# Designing a minibinder for a Nitrospirota UPF0033 domain

This site on a UPF0033 domain-containing protein from an unclassified Nitrospirota posed a problem of mixed chemistry. A binder had to cover methionines, prolines and aromatic rings while accommodating the acidic and basic side chains beside them.

Target sequence: MIEATLNAAFCPPVEQKRIVVERRRAQNGIIGAEVAVDKTIDARGAYCPTPLMELMAAIKHEPSGSVIEVLSSVPGSAKEIPFWADRAGHAHLKTEKKQGYWSIVIRKK

Starting binder, 64 residues forming two helices: SEEEIRIMAEVFGRMDQALADPADKLIREHGDTPETYRAIAKHDRFFRKNMARGKRMFARIINQ

A model of the two together, with the target as the first chain:
Amino acid sequence: MIEATLNAAFCPPVEQKRIVVERRRAQNGIIGAEVAVDKTIDARGAYCPTPLMELMAAIKHEPSGSVIEVLSSVPGSAKEIPFWADRAGHAHLKTEKKQGYWSIVIRKK
Amino acid sequence: SEEEIRIMAEVFGRMDQALADPADKLIREHGDTPETYRAIAKHDRFFRKNMARGKRMFARIINQ
Repeated sequence: MIEATLNAAFCPPVEQKRIVVERRRAQNGIIGAEVAVDKTIDARGAYCPTPLMELMAAIKHEPSGSVIEVLSSVPGSAKEIPFWADRAGHAHLKTEKKQGYWSIVIRKK
Repeated sequence: SEEEIRIMAEVFGRMDQALADPADKLIREHGDTPETYRAIAKHDRFFRKNMARGKRMFARIINQ
């Protein structure tokens, strides 16, 4: 209980900065298309800061514009990954809370 | 790069600061007892091991 509480509170709650709906709007008049994920990183079961480190390692080898999804069971990932992405110049496209984990989607600049 | 190092120092600092408020809450909720302090100390050791590992991972990433 105490350790679980510390783990849950270790990273602050996610600050909602934006929700980005990509593509299909400007040139074709088509609205609402979801962005396809090029790579998924399953970091569920890893403790902070490992999910972010795995993202950084993977994104380094991706071409500009690649869309990467990170799955993490740590609530802090839902806050720190978007924070890092914004500071690094990448785009935070989406964060979704699912059952027992978070899906965080980033587009490499 | 130097910018990557600055950004990650900020991220690691945010993670270090996130622990203090939950520890105070746990003391209030579970009591100012040796068991409560032992659990906090155990988590702190675990946290520091994971942060050290994360810093090593970061160092490898920026050197590749």

All structures and binding effects here were computed, so however believable they look, they remain unmeasured predictions. Each variant was built on the current lead and compared with it. Residues belong to the binder unless marked as the target's.

## Variant 1

L19M/F58H was predicted to leave binding about the same. Met19 settled against target Phe10, which leucine had only grazed, and His58 lay on target Met56 as phenylalanine had. A smaller, more polar ring appeared acceptable there, but the starting design remained the current lead.

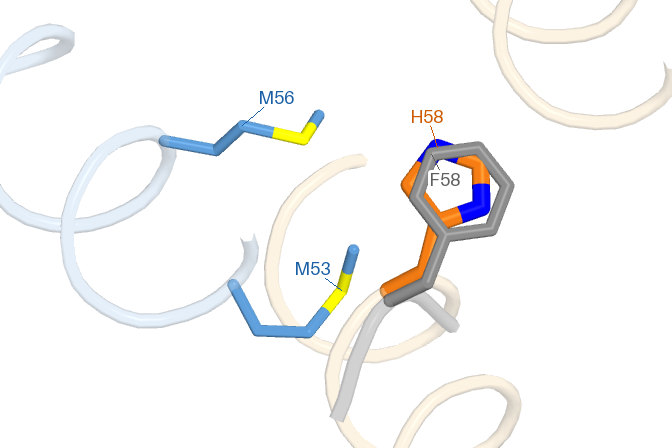
F58H near target Met53 and Met56, with the old side chain gray, the new one orange and target residues blue. Each close-up shows one of several predicted models, with close polar atoms joined by dashes; the text goes by what most predictions agree on, which may be fewer bonds.

## Variant 2

R14E/A18L/I62L/Q64I was expected to hurt greatly, and no reliable binding pose emerged. Arg14, on the first helix, had rested on target Phe83 and formed a salt bridge with target Glu80. Reversing its charge may have turned attraction into repulsion, though the accompanying changes prevented firm attribution.

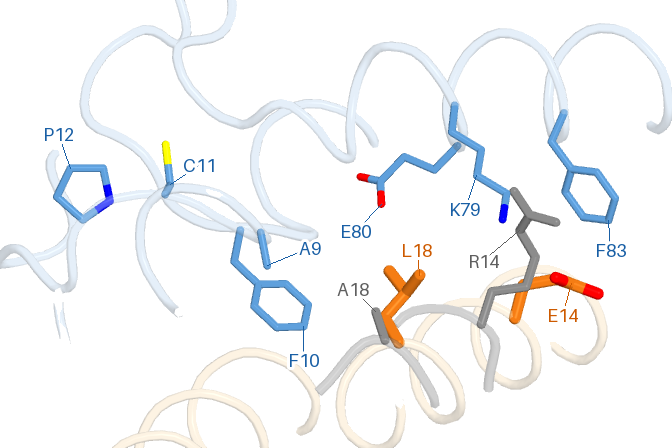
R14E and A18L near target Phe10, Lys79, Glu80 and Phe83.

## Variant 3

R14Q/L19P/F46Y/F58I was predicted to impair binding severely, leaving the binder's placement uncertain. Glutamine could not supply the charge of Arg14, and proline probably strained the first helix. The aromatic contacts of Phe46 with target Tyr47 and of Phe58 with target Met56 were also at stake.

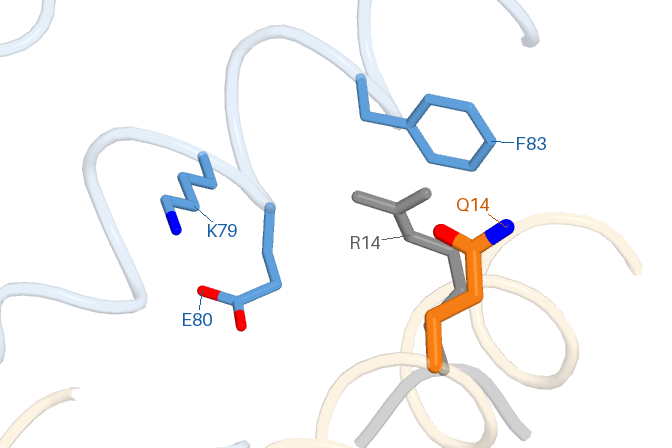
R14Q near target Lys79, Glu80 and Phe83.

## Variant 4

With R14N/I61V, the modelled interface deteriorated sharply. Asn14 scarcely reached target Glu80 and Phe83, and the salt bridge disappeared. Near the end of the second helix, Val61 kept isoleucine's contacts with target Met56, Ala57 and Lys60 but lost target Met53. Either shortening could have been costly, despite a new contact between Met57 and target Thr50.

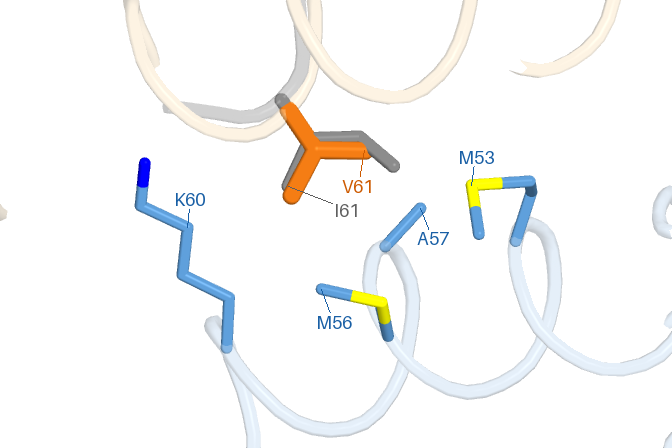
I61V near target Met53, Met56, Ala57 and Lys60.

## Variant 5

A18S/L26A/A39E/F46H was expected neither to help nor to hurt appreciably, and was not kept. Ala26 held target Leu6 but gave up target Ile2 and Thr5, while His46 moved from target Tyr47 to Pro13. Glu39 stayed on target Ile2, close to the like-charged target Glu3. New contacts may have compensated, including Ser18 against target Phe10 and a hydrogen bond from Glu29 to target Thr5.

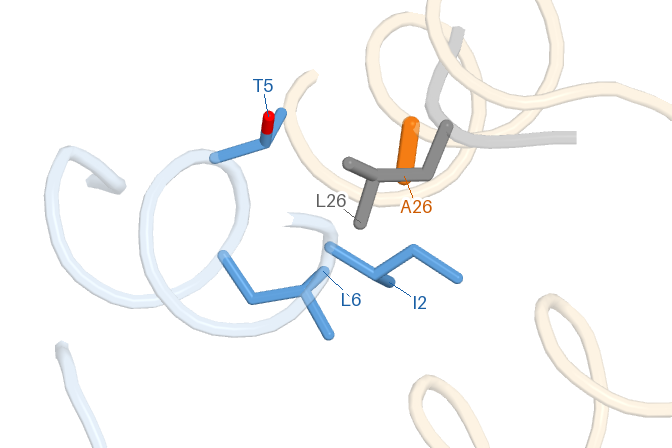
L26A near target Ile2, Thr5 and Leu6.

## Variant 6

H43Y/G54W was predicted to impair binding greatly, and the complex could not be modelled with confidence. His43 had lain against target Leu6 and hydrogen-bonded to target Tyr47, an arrangement the longer tyrosine might not reproduce. Gly54 had sat just off target Pro49 and Met53, where tryptophan may have found too little room.

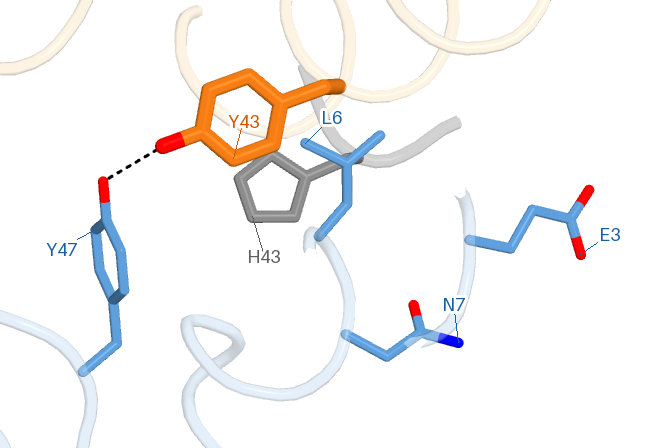
H43Y near target Glu3, Leu6, Asn7 and Tyr47.

## Variant 7

R14A/A18R/F47I/R53Q was expected to hurt, though less than the other Arg14 replacements so far. Ala14 lost steady contact, but Arg18, one helical turn along, took over the salt bridge to target Glu80, perhaps limiting the damage. Ile47 kept target Tyr47 and added target Phe10, while Gln53 lost arginine's hydrogen bond to target Thr50.

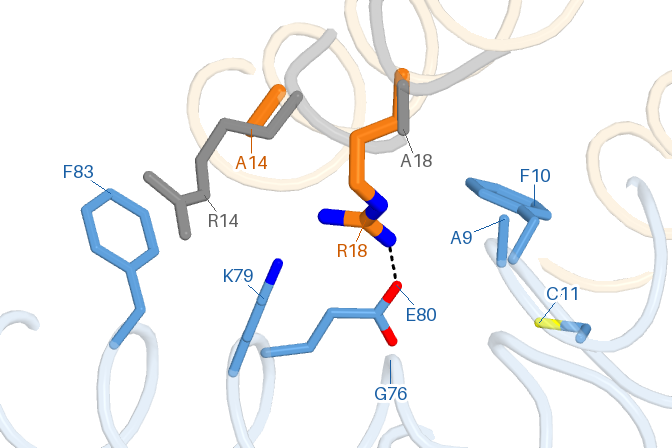
A18R and R14A near target Phe10, Lys79, Glu80 and Phe83.

## Variant 8

M8R/F12L/F47L/N50G was predicted to impair binding heavily and yielded no dependable pose. Met8 had nestled among target Leu52, Met53 and Met56, a nonpolar patch that would poorly accommodate arginine's charge. The other changes shrank Phe12, which had covered target Pro49, and Phe47 and Asn50, which had both touched target Tyr47. Glycine may also have loosened the helix.

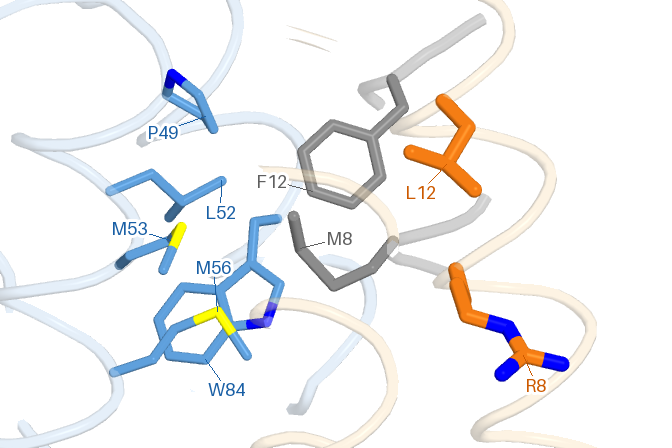
M8R and F12L near target Pro49, Leu52, Met53 and Met56.

## Variant 9

With P22E/N50H, the modelled interface improved greatly. Pro22 had touched only target Ala9, whereas Glu22 also reached target Leu6 and Phe10. Removing a mid-helix proline restored a backbone hydrogen-bond donor and may have let the first helix sit better. His50 contacted target Tyr47 as asparagine had. Both changes were carried into the new lead.

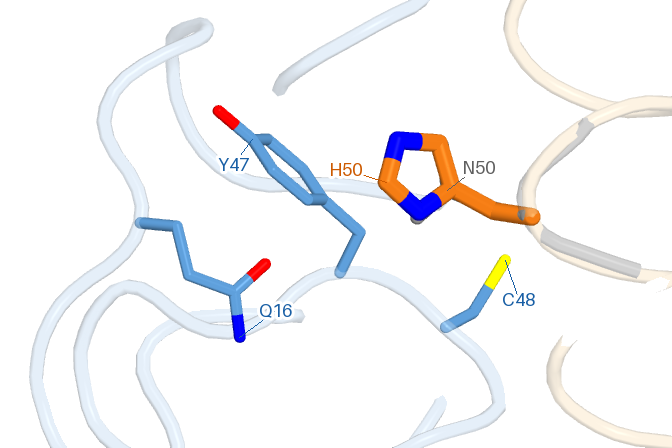
N50H near target Gln16, Tyr47 and Cys48.

## Variant 10

I7F/Q64E was expected to hurt substantially. Phe7 extended isoleucine's contact with target Arg87 to target Phe83 and Trp84, but the binder shifted. Glu10 and Val11 lost target Phe83, and Phe12 lost target Met53, suggesting that the larger ring displaced its neighbours. Glu64, like glutamine, only brushed target Lys60 and His61.

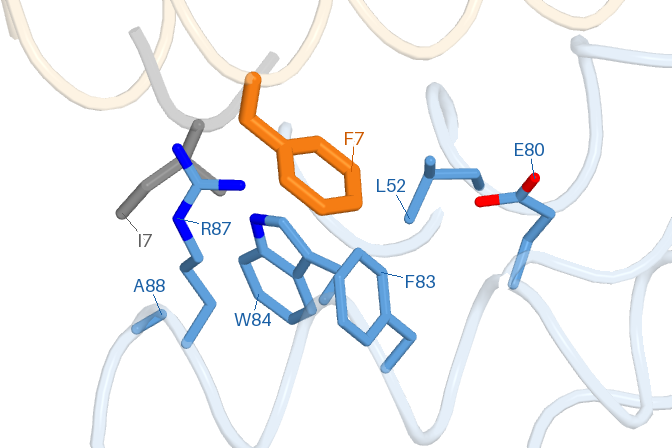
I7F near target Phe83, Trp84 and Arg87.

## Variant 11

E10L/I40F/F47L/F58Y was predicted to impair binding markedly. Leu10 still lay on target Phe83 but could not retain glutamate's salt bridge to target Arg87, one plausible cause. Phe40 gained contact with target Leu6, Leu47 exchanged target Cys48 for Phe10, and Tyr58 stayed on target Met56. The added nonpolar contact did not rescue the combination.

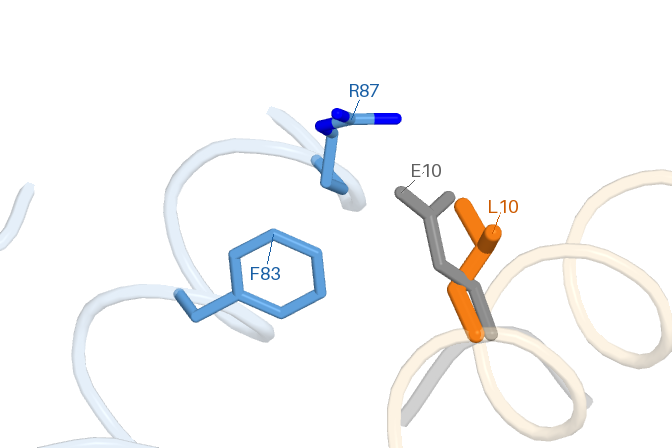
E10L near target Phe83 and Arg87.

## Variant 12

E10Q/V11M/L26Y/I61V was expected to hurt badly, with no convincing placement of the binder. The charge that paired with target Arg87 was again removed, and Ile61 was again shortened. Bulkier side chains also replaced Val11, beside target Phe83, and Leu26, on the target's first helix. These effects could not be separated.

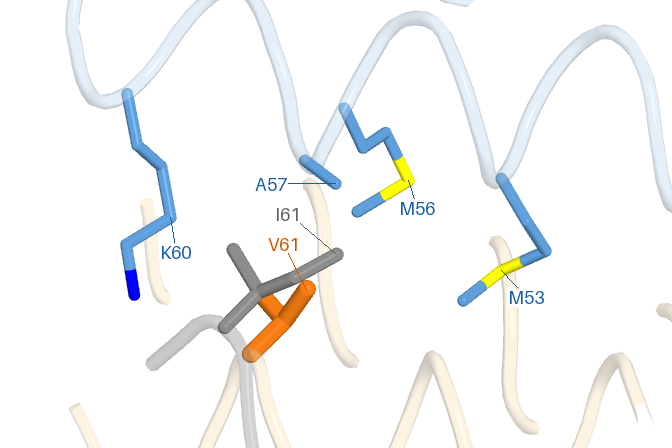
I61V near target Met53, Met56, Ala57 and Lys60.

## Variant 13

Y37R/A39E/H50N/R53K was predicted to improve binding, and became the current lead. The changed side chains explained little: Arg37 and Lys53 made no steady contact, while Glu39 and Asn50 kept their predecessors' partners, target Ile2 and Tyr47 respectively. Elsewhere, Met15 reached target Phe10, His30 hydrogen-bonded to target Thr5, and His43 traded a hydrogen bond with target Asn7 for one with the backbone of target Cys11. The return to Asn50 suggested, without proving it, that P22E had driven the earlier gain.

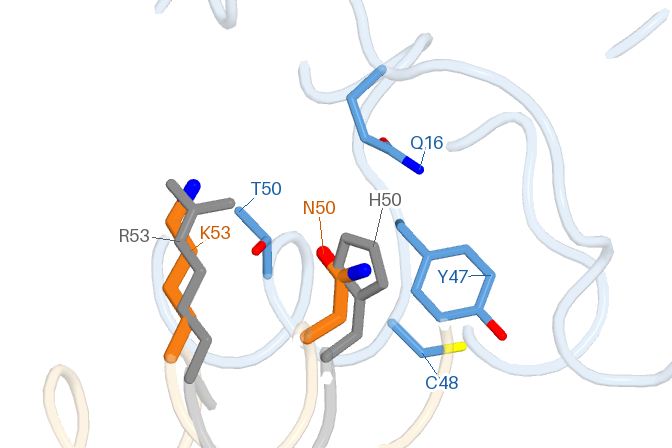
H50N and R53K near target Tyr47, Cys48 and Thr50.

## Variant 14

The modelled interface deteriorated steeply with F12Y/I61E. Glu61 formed a salt bridge with target Lys60 but abandoned target Met53 and Met56, and Tyr12 kept target Met53 but lost target Pro49. The exposed ion pair probably could not repay the lost hydrophobic packing. His30 also lost its hydrogen bond to target Thr5.

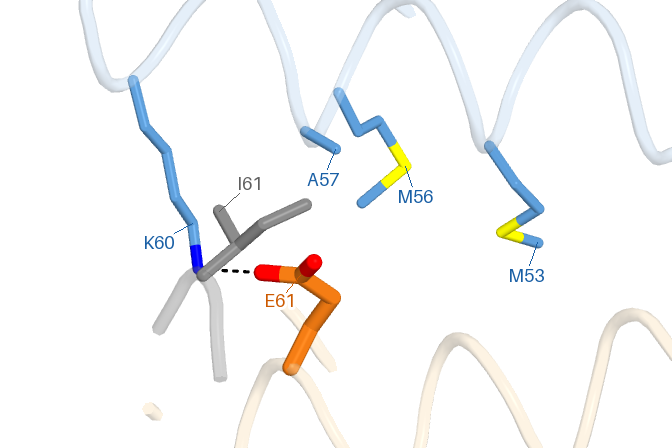
I61E near target Met53, Met56, Ala57 and Lys60.

## Variant 15

M15E/F46Y/I61Y/I62Y was predicted to impair binding greatly. Met15 had spanned target Phe10, Pro49 and Glu80, whereas Glu15 touched only the last, setting acid against acid. Tyr46 lost target Tyr47, Tyr61 lost target Met53, and Tyr62 found no steady partner. Any of these might have contributed.

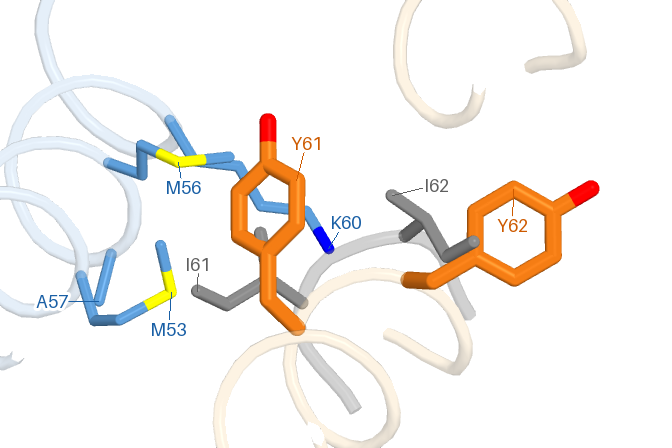
I61Y and I62Y near target Met53, Met56, Ala57 and Lys60.

## Variant 16

K25A/L26A was expected to make little difference, and was not adopted. Ala25 grazed target Thr5 as lysine had, while Ala26 kept target Thr5 and Leu6 but lost target Ile2. Glu22 gained a hydrogen bond to the backbone of target Ala9, and His43 lost its bond to the backbone of target Cys11. As in variant 5, leucine's bulk seemed dispensable here.

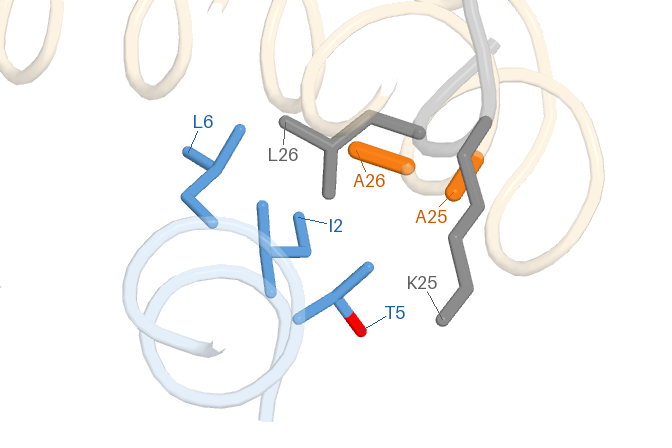
L26A and K25A near target Ile2, Thr5 and Leu6.

## The final design

Variant 13 was the best overall, carrying P22E/Y37R/A39E/R53K relative to the start. Its interface was modelled with confidence, and it was predicted to bind far better than the starting design.

Final sequence: SEEEIRIMAEVFGRMDQALADEADKLIREHGDTPETRREIAKHDRFFRKNMAKGKRMFARIINQ

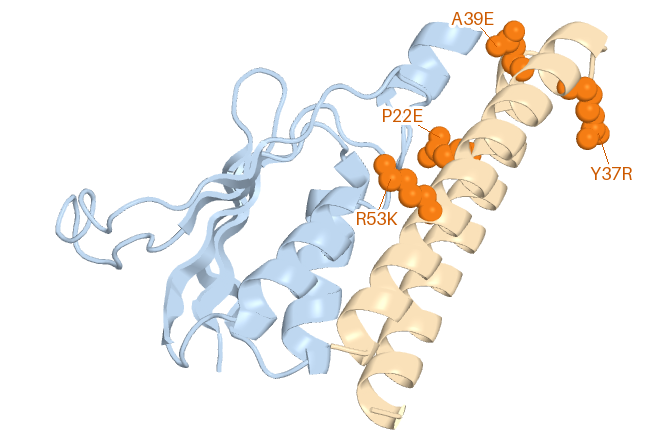
The whole final complex, with the target pale blue, the binder pale orange and side chains that differ from the start as orange spheres.

## What the predictions favored

Because every variant combined changes, these preferences remained inferences. The predictions favored a nonpolar center, with Met8, Phe12, Met15 and Ile61 together covering target Pro49, Leu52, Met53 and Met56. Beside it they favored complementary charges, with Arg14 facing target Glu80 and Glu10 facing target Arg87, both also resting on target Phe83. Every variant that replaced Glu10, Arg14 or Ile61 fared worse.

Along the target's first helix and the loops nearby, the favored design had glutamate instead of proline at binder position 22, and His43 hydrogen-bonding to target Tyr47. Binder position 26 tolerated alanine, and positions 46 and 58 tolerated histidine.

The predictions argued against proline within the first helix, charges in the nonpolar center, and extra bulk at binder positions 7, 43 and 54. They favored keeping the hydrophobic packing and both flanking salt bridges intact over trading either for a new contact.